Client: The target is a P-loop containing nucleoside triphosphate hydrolase protein from Agaricomycetidae, with this sequence: MTLNLNHAANIYLAVTLPPASSYLQQPASLGLLHPAAAHVGQVGAMPDVQLVSVPKEEWEISEAKREEILAAFRAVGRVDVQAPKQRAKRGGDEL

The starting binder is this nanobody, numbered sequentially along its chain: EVQLVESGGGLVQPGGSLRLSCAASGFTFSDSYMSWVRQAPGKGLEWIGRITPEDWTYYNPSLKSLVTISRDNSKNTLYLQMNSLRAEDTATYYCAKITLDVEAGDDDEGMADYWGQGTTVTVSS

Predicted complex (target, then binder):
Amino acid sequence: MTLNLNHAANIYLAVTLPPASSYLQQPASLGLLHPAAAHVGQVGAMPDVQLVSVPKEEWEISEAKREEILAAFRAVGRVDVQAPKQRAKRGGDEL
Amino acid sequence: EVQLVESGGGLVQPGGSLRLSCAASGFTFSDSYMSWVRQAPGKGLEWIGRITPEDWTYYNPSLKSLVTISRDNSKNTLYLQMNSLRAEDTATYYCAKITLDVEAGDDDEGMADYWGQGTTVTVSS
């Protein structure tokens, strides 16, 4: 299922949960780990990989704010930031 | 360029064991989500399992007792250990690199950006 993302307004964090994580049973609870964050949904068919949104205005306040948000999620899993980059969707030049 | 080369397939008797290898190059292997998928003759793709950069593994529940996924980052190699093989495990086995690109909207067996040409396992007496 394709998630509806708005990169103009949000930064997205992909949170990979360990196999024993209680969040595998209630992944929407990830949205409660930080006031700036909201649970978006499962990435593809991978229930261990959950997407969380953070408004850009919160993310861009300071480095300290970004670290605070990241720390909240890194406490429960691996975090990969899905912020937009210069994406060359033609030509496939990105690894 | 990303390259994935599977090996270790062949003929094995029912009840036997086999370890498949997947040699990876062209990307940072230790930071990658990797998967094994198989396709039996005349069938669709069946997801076997996945391994994360943290070495956390997740398996198709119907296969969990038969398979173990591991990797060796020093050799850029992904492994699939299969035990107690049955005739129904006859398939071409593919390793796959998964990129967490949520804009692509894929499910797990369709989320692979790259996979190899596969290695064929035949379970027959």

Consultant: All the structures and outcomes here come from computation, not from experiment.

Client: With leucine in place of the binder's Trp56, does it become less sticky toward the target?

Consultant: Yes, it is predicted to be less sticky. This CDR2 position trades a broad aromatic ring for a smaller hydrophobic group. Neither version docks reliably, so I cannot point to a lost contact. The starting design remains the running best.

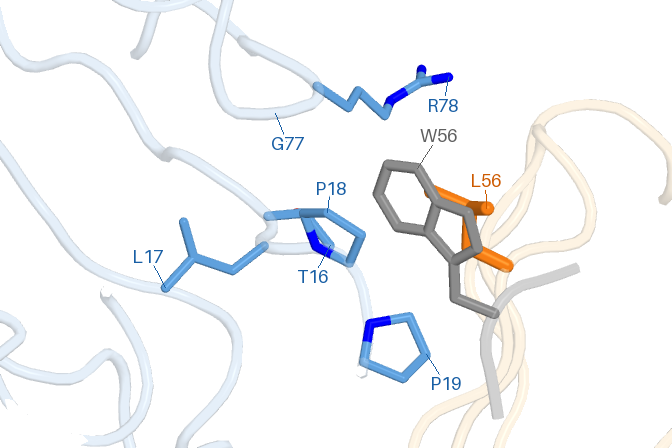
Leucine (orange) in place of binder Trp56 (gray), with target residues including Thr16, Pro18 and Arg78 in blue. In every panel, a dashed line is a polar contact in that particular model; the text follows the consensus of the predictions, so the two can differ.

Client: If leucine were put in place of the binder's Gly26, would binding suffer?

Consultant: No, predicted binding holds steady. CDR1 seems to tolerate a side chain here, although the binder's placement stays uncertain. The substitution is not carried forward.

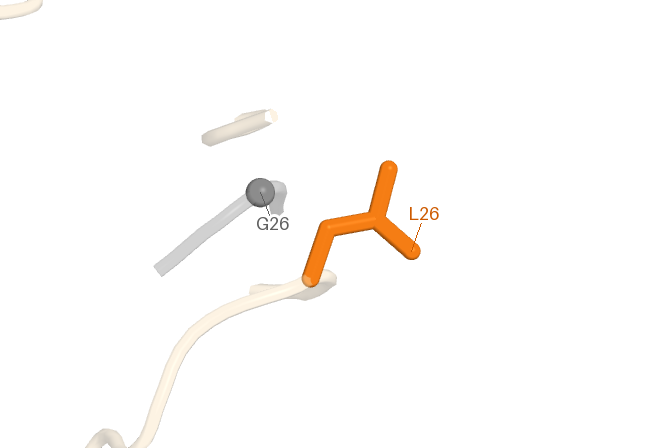
Leucine in place of binder Gly26, with no target residue near enough to show.

Client: Does isoleucine in place of the binder's Trp56 weaken or strengthen binding?

Consultant: It weakens predicted binding. There is no dependable pose to inspect, but with leucine also falling short, hydrophobic character alone seems unable to replace tryptophan.

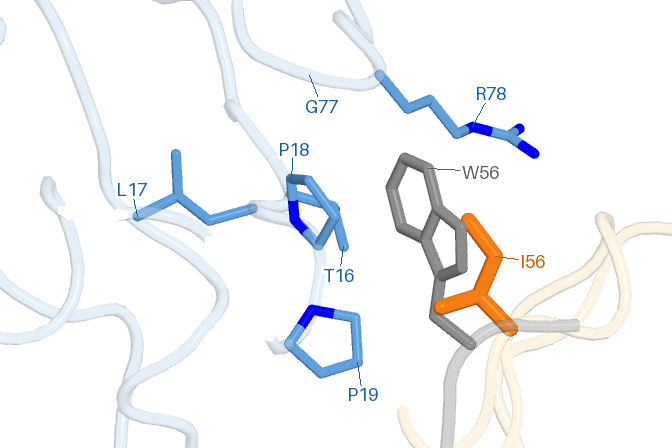
Isoleucine in place of binder Trp56, with target Thr16 to Pro19, Gly77 and Arg78.

Client: For deciding what to keep, should the binder with tyrosine in place of Arg50 bind worse than the running best?

Consultant: Yes, it is expected to bind worse, so arginine stays. The substitution removes a positive charge from CDR2, but without a settled pose, any lost charge pairing is a guess.

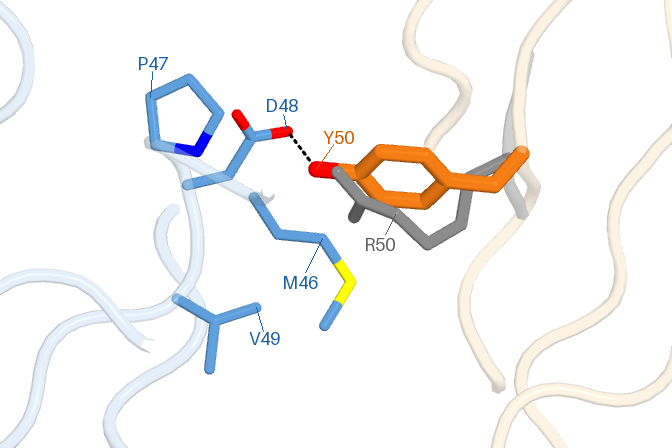
Tyrosine in place of binder Arg50, with target Met46, Pro47, Asp48 and Val49.

Client: With aspartate in place of its Glu103, is the binder less sticky?

Consultant: No, it is modelled as about equally sticky. This CDR3 side chain shortens but keeps its negative charge, which may be why little changes. Neither version finds a clear position on the target, and glutamate stays.

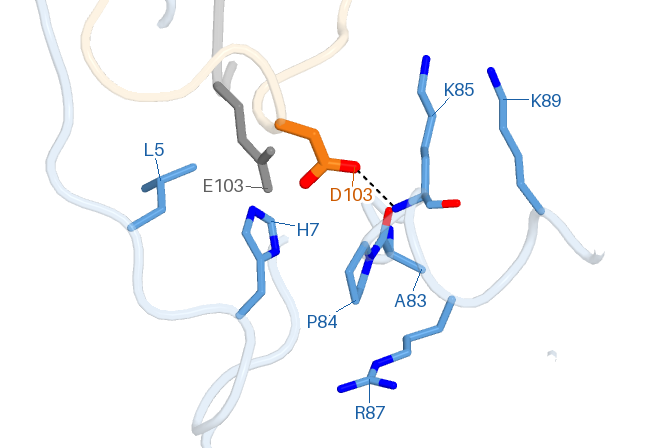
Aspartate in place of binder Glu103, with target residues including Leu5, His7 and Lys85.

Client: If the binder had glutamine in place of Pro53, threonine in place of Tyr58 and tryptophan in place of Val102, would binding suffer?

Consultant: Yes, computed binding suffers, and none is kept. CDR2 loses a rigid proline and an aromatic ring while CDR3 gains bulk. With simultaneous changes and no trustworthy pose, I cannot assign the blame.

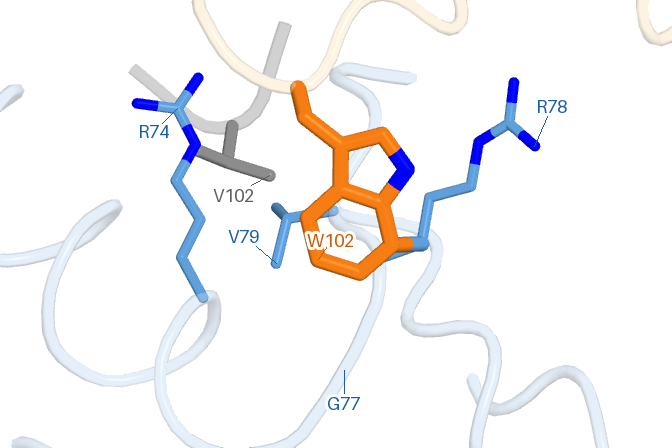
Tryptophan in place of binder Val102, with the old binder laid onto the new pose, near target Arg74, Gly77, Arg78 and Val79.

Client: Does glutamate in place of the binder's Tyr58 weaken or strengthen binding?

Consultant: It weakens binding in the prediction and is dropped. A negative charge may be a poor exchange for a largely nonpolar ring, though the docking is too uncertain to show why.

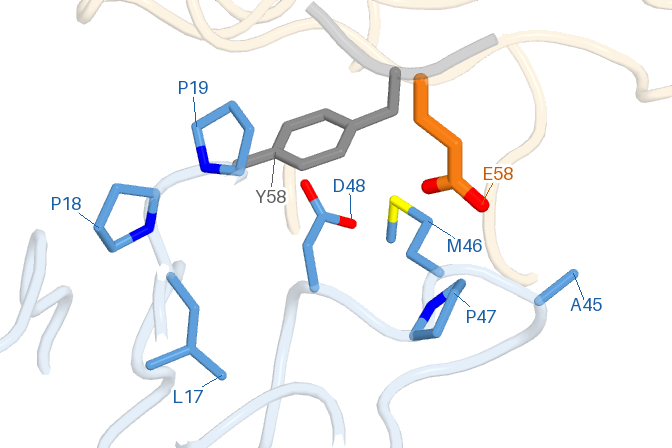
Glutamate in place of binder Tyr58, with target residues including Met46, Pro47 and Asp48.

Client: Should the binder with serine in place of Trp56 bind worse than the running best?

Consultant: Yes, it is predicted to bind worse. The contacts remain unresolved, but a small polar residue now joins two aliphatic ones in falling short, suggesting that tryptophan's large ring matters.

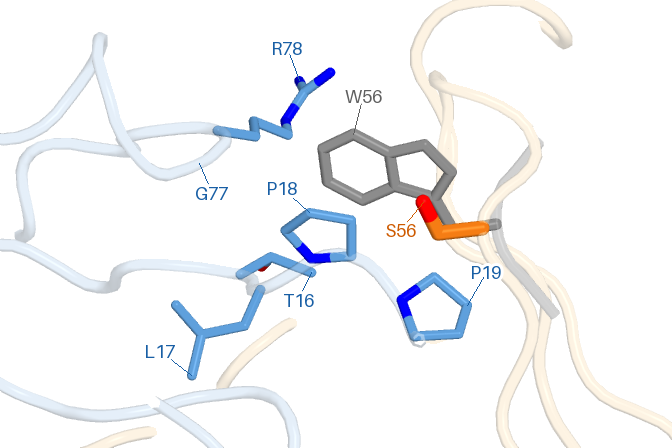
Serine in place of binder Trp56, with target Thr16 to Pro19, Gly77 and Arg78.

Client: With leucine in place of its Tyr58, does the binder become less sticky?

Consultant: No, it is predicted to become stickier. Where the tyrosine version has no reliable placement, this one settles with Leu58 against the target's Met46 and Pro47. A compact hydrophobic side chain plausibly fits these nonpolar loop residues better than a bulky ring or a charged glutamate. This becomes the running best.

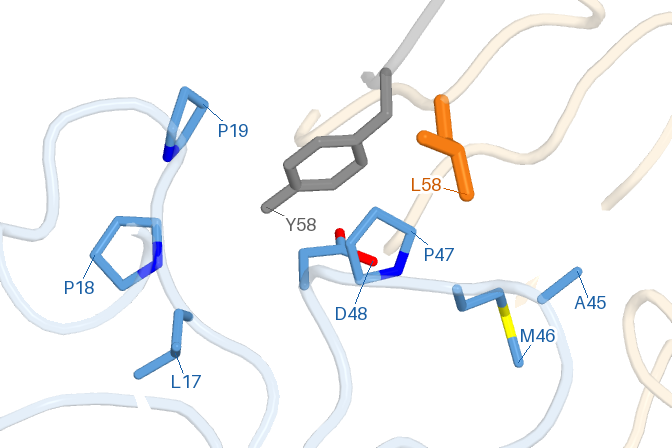
Leucine in place of binder Tyr58, with target residues including Met46, Pro47 and Asp48.

Client: If tyrosine were put in place of the binder's Asp108, would binding suffer?

Consultant: No, modelled binding actually improves, and Tyr108 is carried forward. The CDR3 aspartate only grazes target Gly44 and Ala45, whereas tyrosine rests against Met46, and aromatic rings generally pair well with methionine.

The benefit may also involve the surrounding loop. Binder Val102 gains a backbone hydrogen bond to target Gln82 while leaving target Leu5, and binder Asp106 loses its hydrogen bond to the backbone of target Met1.

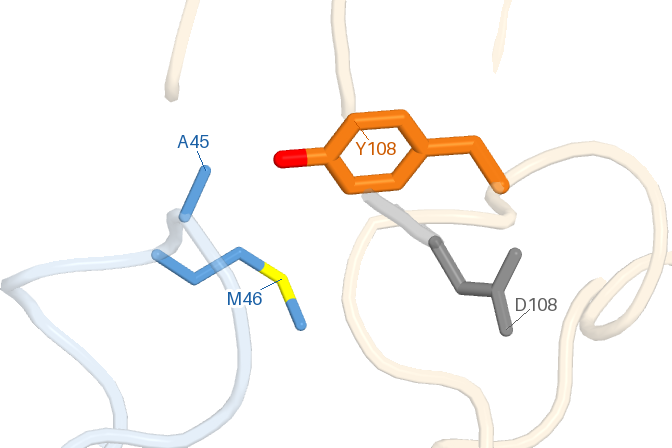
Tyrosine in place of binder Asp108, with the old binder laid onto the new pose, near target Ala45 and Met46.

Client: Does tyrosine in place of the binder's Ala104 weaken or strengthen binding?

Consultant: Neither; predicted binding is steady. Neither residue makes lasting contact with the target, so the added ring apparently has little to contribute. The running best is unchanged by this step.

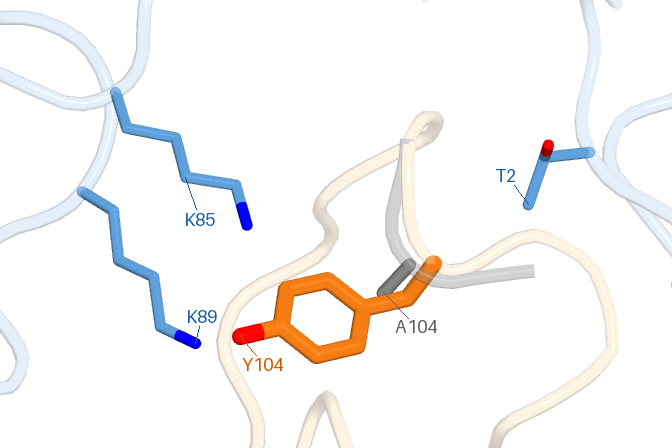
Tyrosine in place of binder Ala104, with target Thr2, Lys85 and Lys89.

Client: Should the binder with tryptophan in place of Pro53 bind worse than the running best?

Consultant: Yes, it is expected to bind far worse, so proline stays. Proline lies against target Arg78, and tryptophan reaches Thr16 as well. Binder Asp31 gains a salt bridge to Arg78, and binder Tyr108 a hydrogen bond to the backbone of target Ala45, but binder Glu54 loses its salt bridge to Arg78. My inference is that proline's shaping of CDR2 and the Glu54 pairing are worth more than the added contacts.

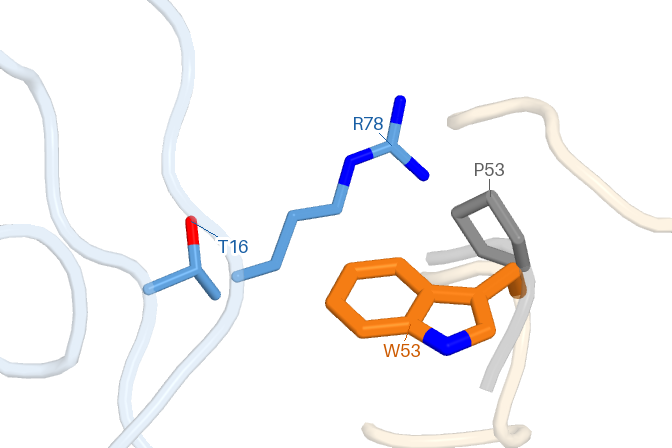
Tryptophan in place of binder Pro53, with target Thr16 and Arg78.

Client: With isoleucine in place of its Ala112, is the binder less sticky?

Consultant: No, it is computed to be stickier, and Ile112 joins the running best. Local contacts do not explain this: alanine brushes target Arg90, and isoleucine has no consistent partner on the target. Elsewhere, binder Asp101 gains a salt bridge to target Lys85, so the branched side chain may help indirectly by positioning CDR3.

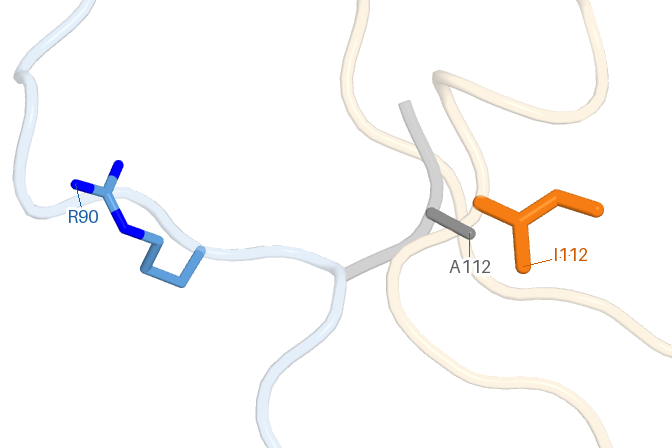
Isoleucine in place of binder Ala112, with target Arg90.

Client: If asparagine were put in place of the binder's Leu58, would binding suffer?

Consultant: Yes, predicted binding suffers, so leucine stays. In the running best it touches target Met46, Pro47 and Asp48, and asparagine loses the Pro47 contact. The two side chains are similar in size, which suggests that this patch prefers a nonpolar one, in keeping with the glutamate result.

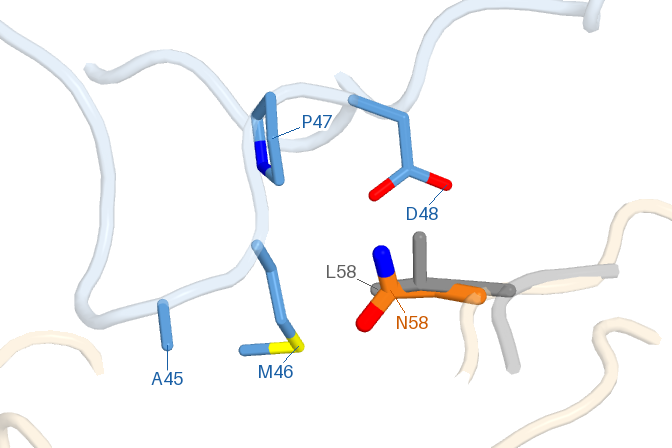
Asparagine in place of binder Leu58, with target Ala45, Met46, Pro47 and Asp48.

Client: Does phenylalanine in place of the binder's Trp56 weaken or strengthen binding?

Consultant: It greatly weakens predicted binding and is dropped. Tryptophan spans target Thr16, Leu17, Pro18 and Pro19 and reaches Gly77 on another loop. Phenylalanine keeps the first stretch but misses Gly77, and a new contact between binder Leu100 and target Val49 does not compensate. Bridging this surface probably takes the full double ring, which would also account for leucine, isoleucine and serine.

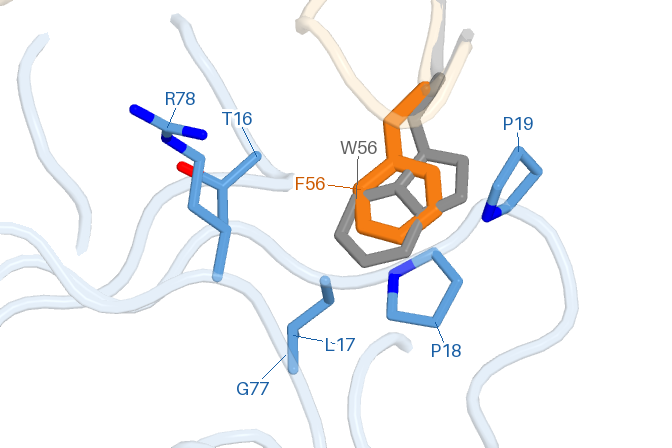
Phenylalanine in place of binder Trp56, with target Thr16 to Pro19, Gly77 and Arg78.

Client: Should the binder with tyrosine in place of Trp56, aspartate in place of Tyr108 and leucine in place of Met111 bind worse than the running best?

Consultant: Yes, far worse by prediction, and none is kept. In the running best, Trp56 covers its broad patch, Tyr108 now only skims target Ala45 and Met46, and Met111 sits against that same methionine. The variant no longer docks convincingly. Earlier steps make the loss of tryptophan a likely contributor, but the other substitutions may share the blame.

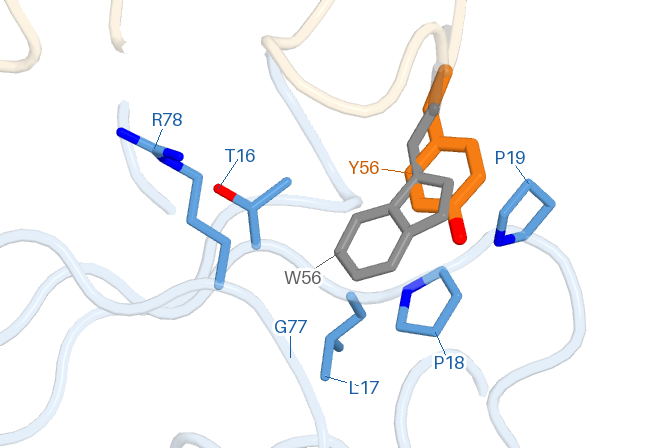
Tyrosine in place of binder Trp56, with target Thr16 to Pro19, Gly77 and Arg78.

Client: With serine in place of Asp55, tyrosine in place of Ala104 and alanine in place of Gly105, does the binder become less sticky?

Consultant: No, it is predicted to be stickier, and all three are carried forward. Position 55 has no stable target contact before or after. Tyr104 lies against target Lys85, where alanine had no partner. Ala105 meets target Val43, replacing glycine's glancing contacts with Met1, Thr2 and Gly44. A ring along a lysine chain and a methyl group beside valine can both bury nonpolar surface.

Binder Tyr33 and Leu100 also gain contact with target Asp80, and the Leu100 backbone hydrogen-bonds to target Gln82. Meanwhile, binder Glu103 leaves target Leu5, and binder Asp106 loses a hydrogen bond to the backbone of target Ala45. No single substitution earns the credit, especially as Tyr104 alone makes little difference in the earlier step.

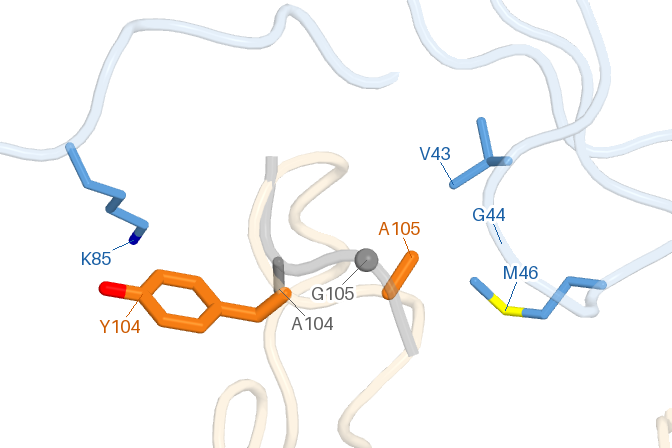
Alanine in place of binder Gly105 and tyrosine in place of Ala104, with the old binder laid onto the new pose, near target Val43, Gly44, Met46 and Lys85.

Client: If glutamate were put in place of the binder's Asp106, would binding suffer?

Consultant: No, it is expected to hold steady, and aspartate stays. Aspartate lightly touches target Gly44 and Ala45, while the longer glutamate lies against Met1, Thr2 and Gly44. Chain ends are often mobile, so contact there may be worth little.

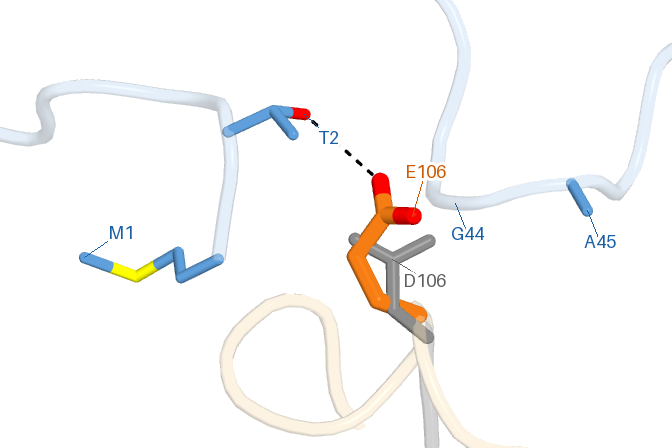
Glutamate in place of binder Asp106, with target Met1, Thr2, Gly44 and Ala45.

Client: Which design is best overall?

Consultant: The one carrying Ser55, Leu58, Tyr104, Ala105, Tyr108 and Ile112. It has a confidently modelled interface and is predicted to bind far better than the start. Its sequence is: EVQLVESGGGLVQPGGSLRLSCAASGFTFSDSYMSWVRQAPGKGLEWIGRITPESWTLYNPSLKSLVTISRDNSKNTLYLQMNSLRAEDTATYYCAKITLDVEYADDYEGMIDYWGQGTTVTVSS

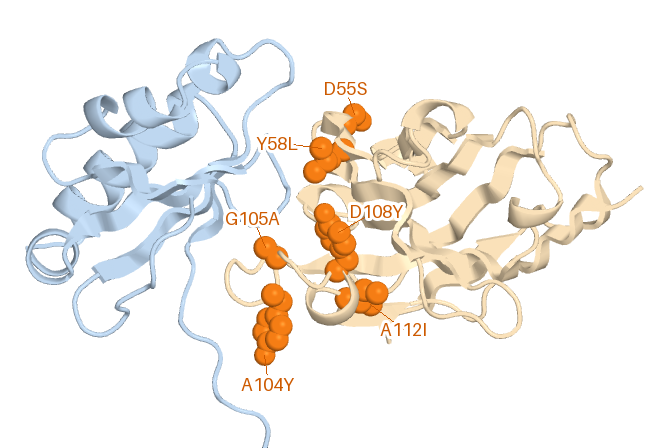
The whole final complex, with the target pale blue, the binder pale orange and side chains that differ from the start as orange spheres.

Client: What does this target want from a binder?

Consultant: In CDR2, the predictions favor tryptophan at 56, spanning target Thr16 to Pro19, Gly77 and Arg78. They also favor a compact hydrophobic residue at 58, against target Met46 and Pro47, and proline at 53 beside target Arg78.

In CDR3, they favor nonpolar contacts: binder Leu100 and Met111 on target Met46, and binder Val102 and Ala105 on target Val43. Tyr108 and Ile112 each improve predicted binding, though neither is among the main final contacts.

Polar pairings complete the modelled interface, mostly without being tested individually. Binder Arg50, Glu54 and Asp101 form salt bridges with target Asp48, Arg78 and Lys85, respectively. Binder Tyr33 hydrogen-bonds to target Thr16 and Asp80, and the CDR3 backbone to target Gln82.

The predictions argue against smaller residues at binder position 56, even phenylalanine, against glutamate or asparagine at 58, and against tryptophan at 53 or tyrosine at 50. Nor do they reward added contact for its own sake, as positions 53 and 106 show.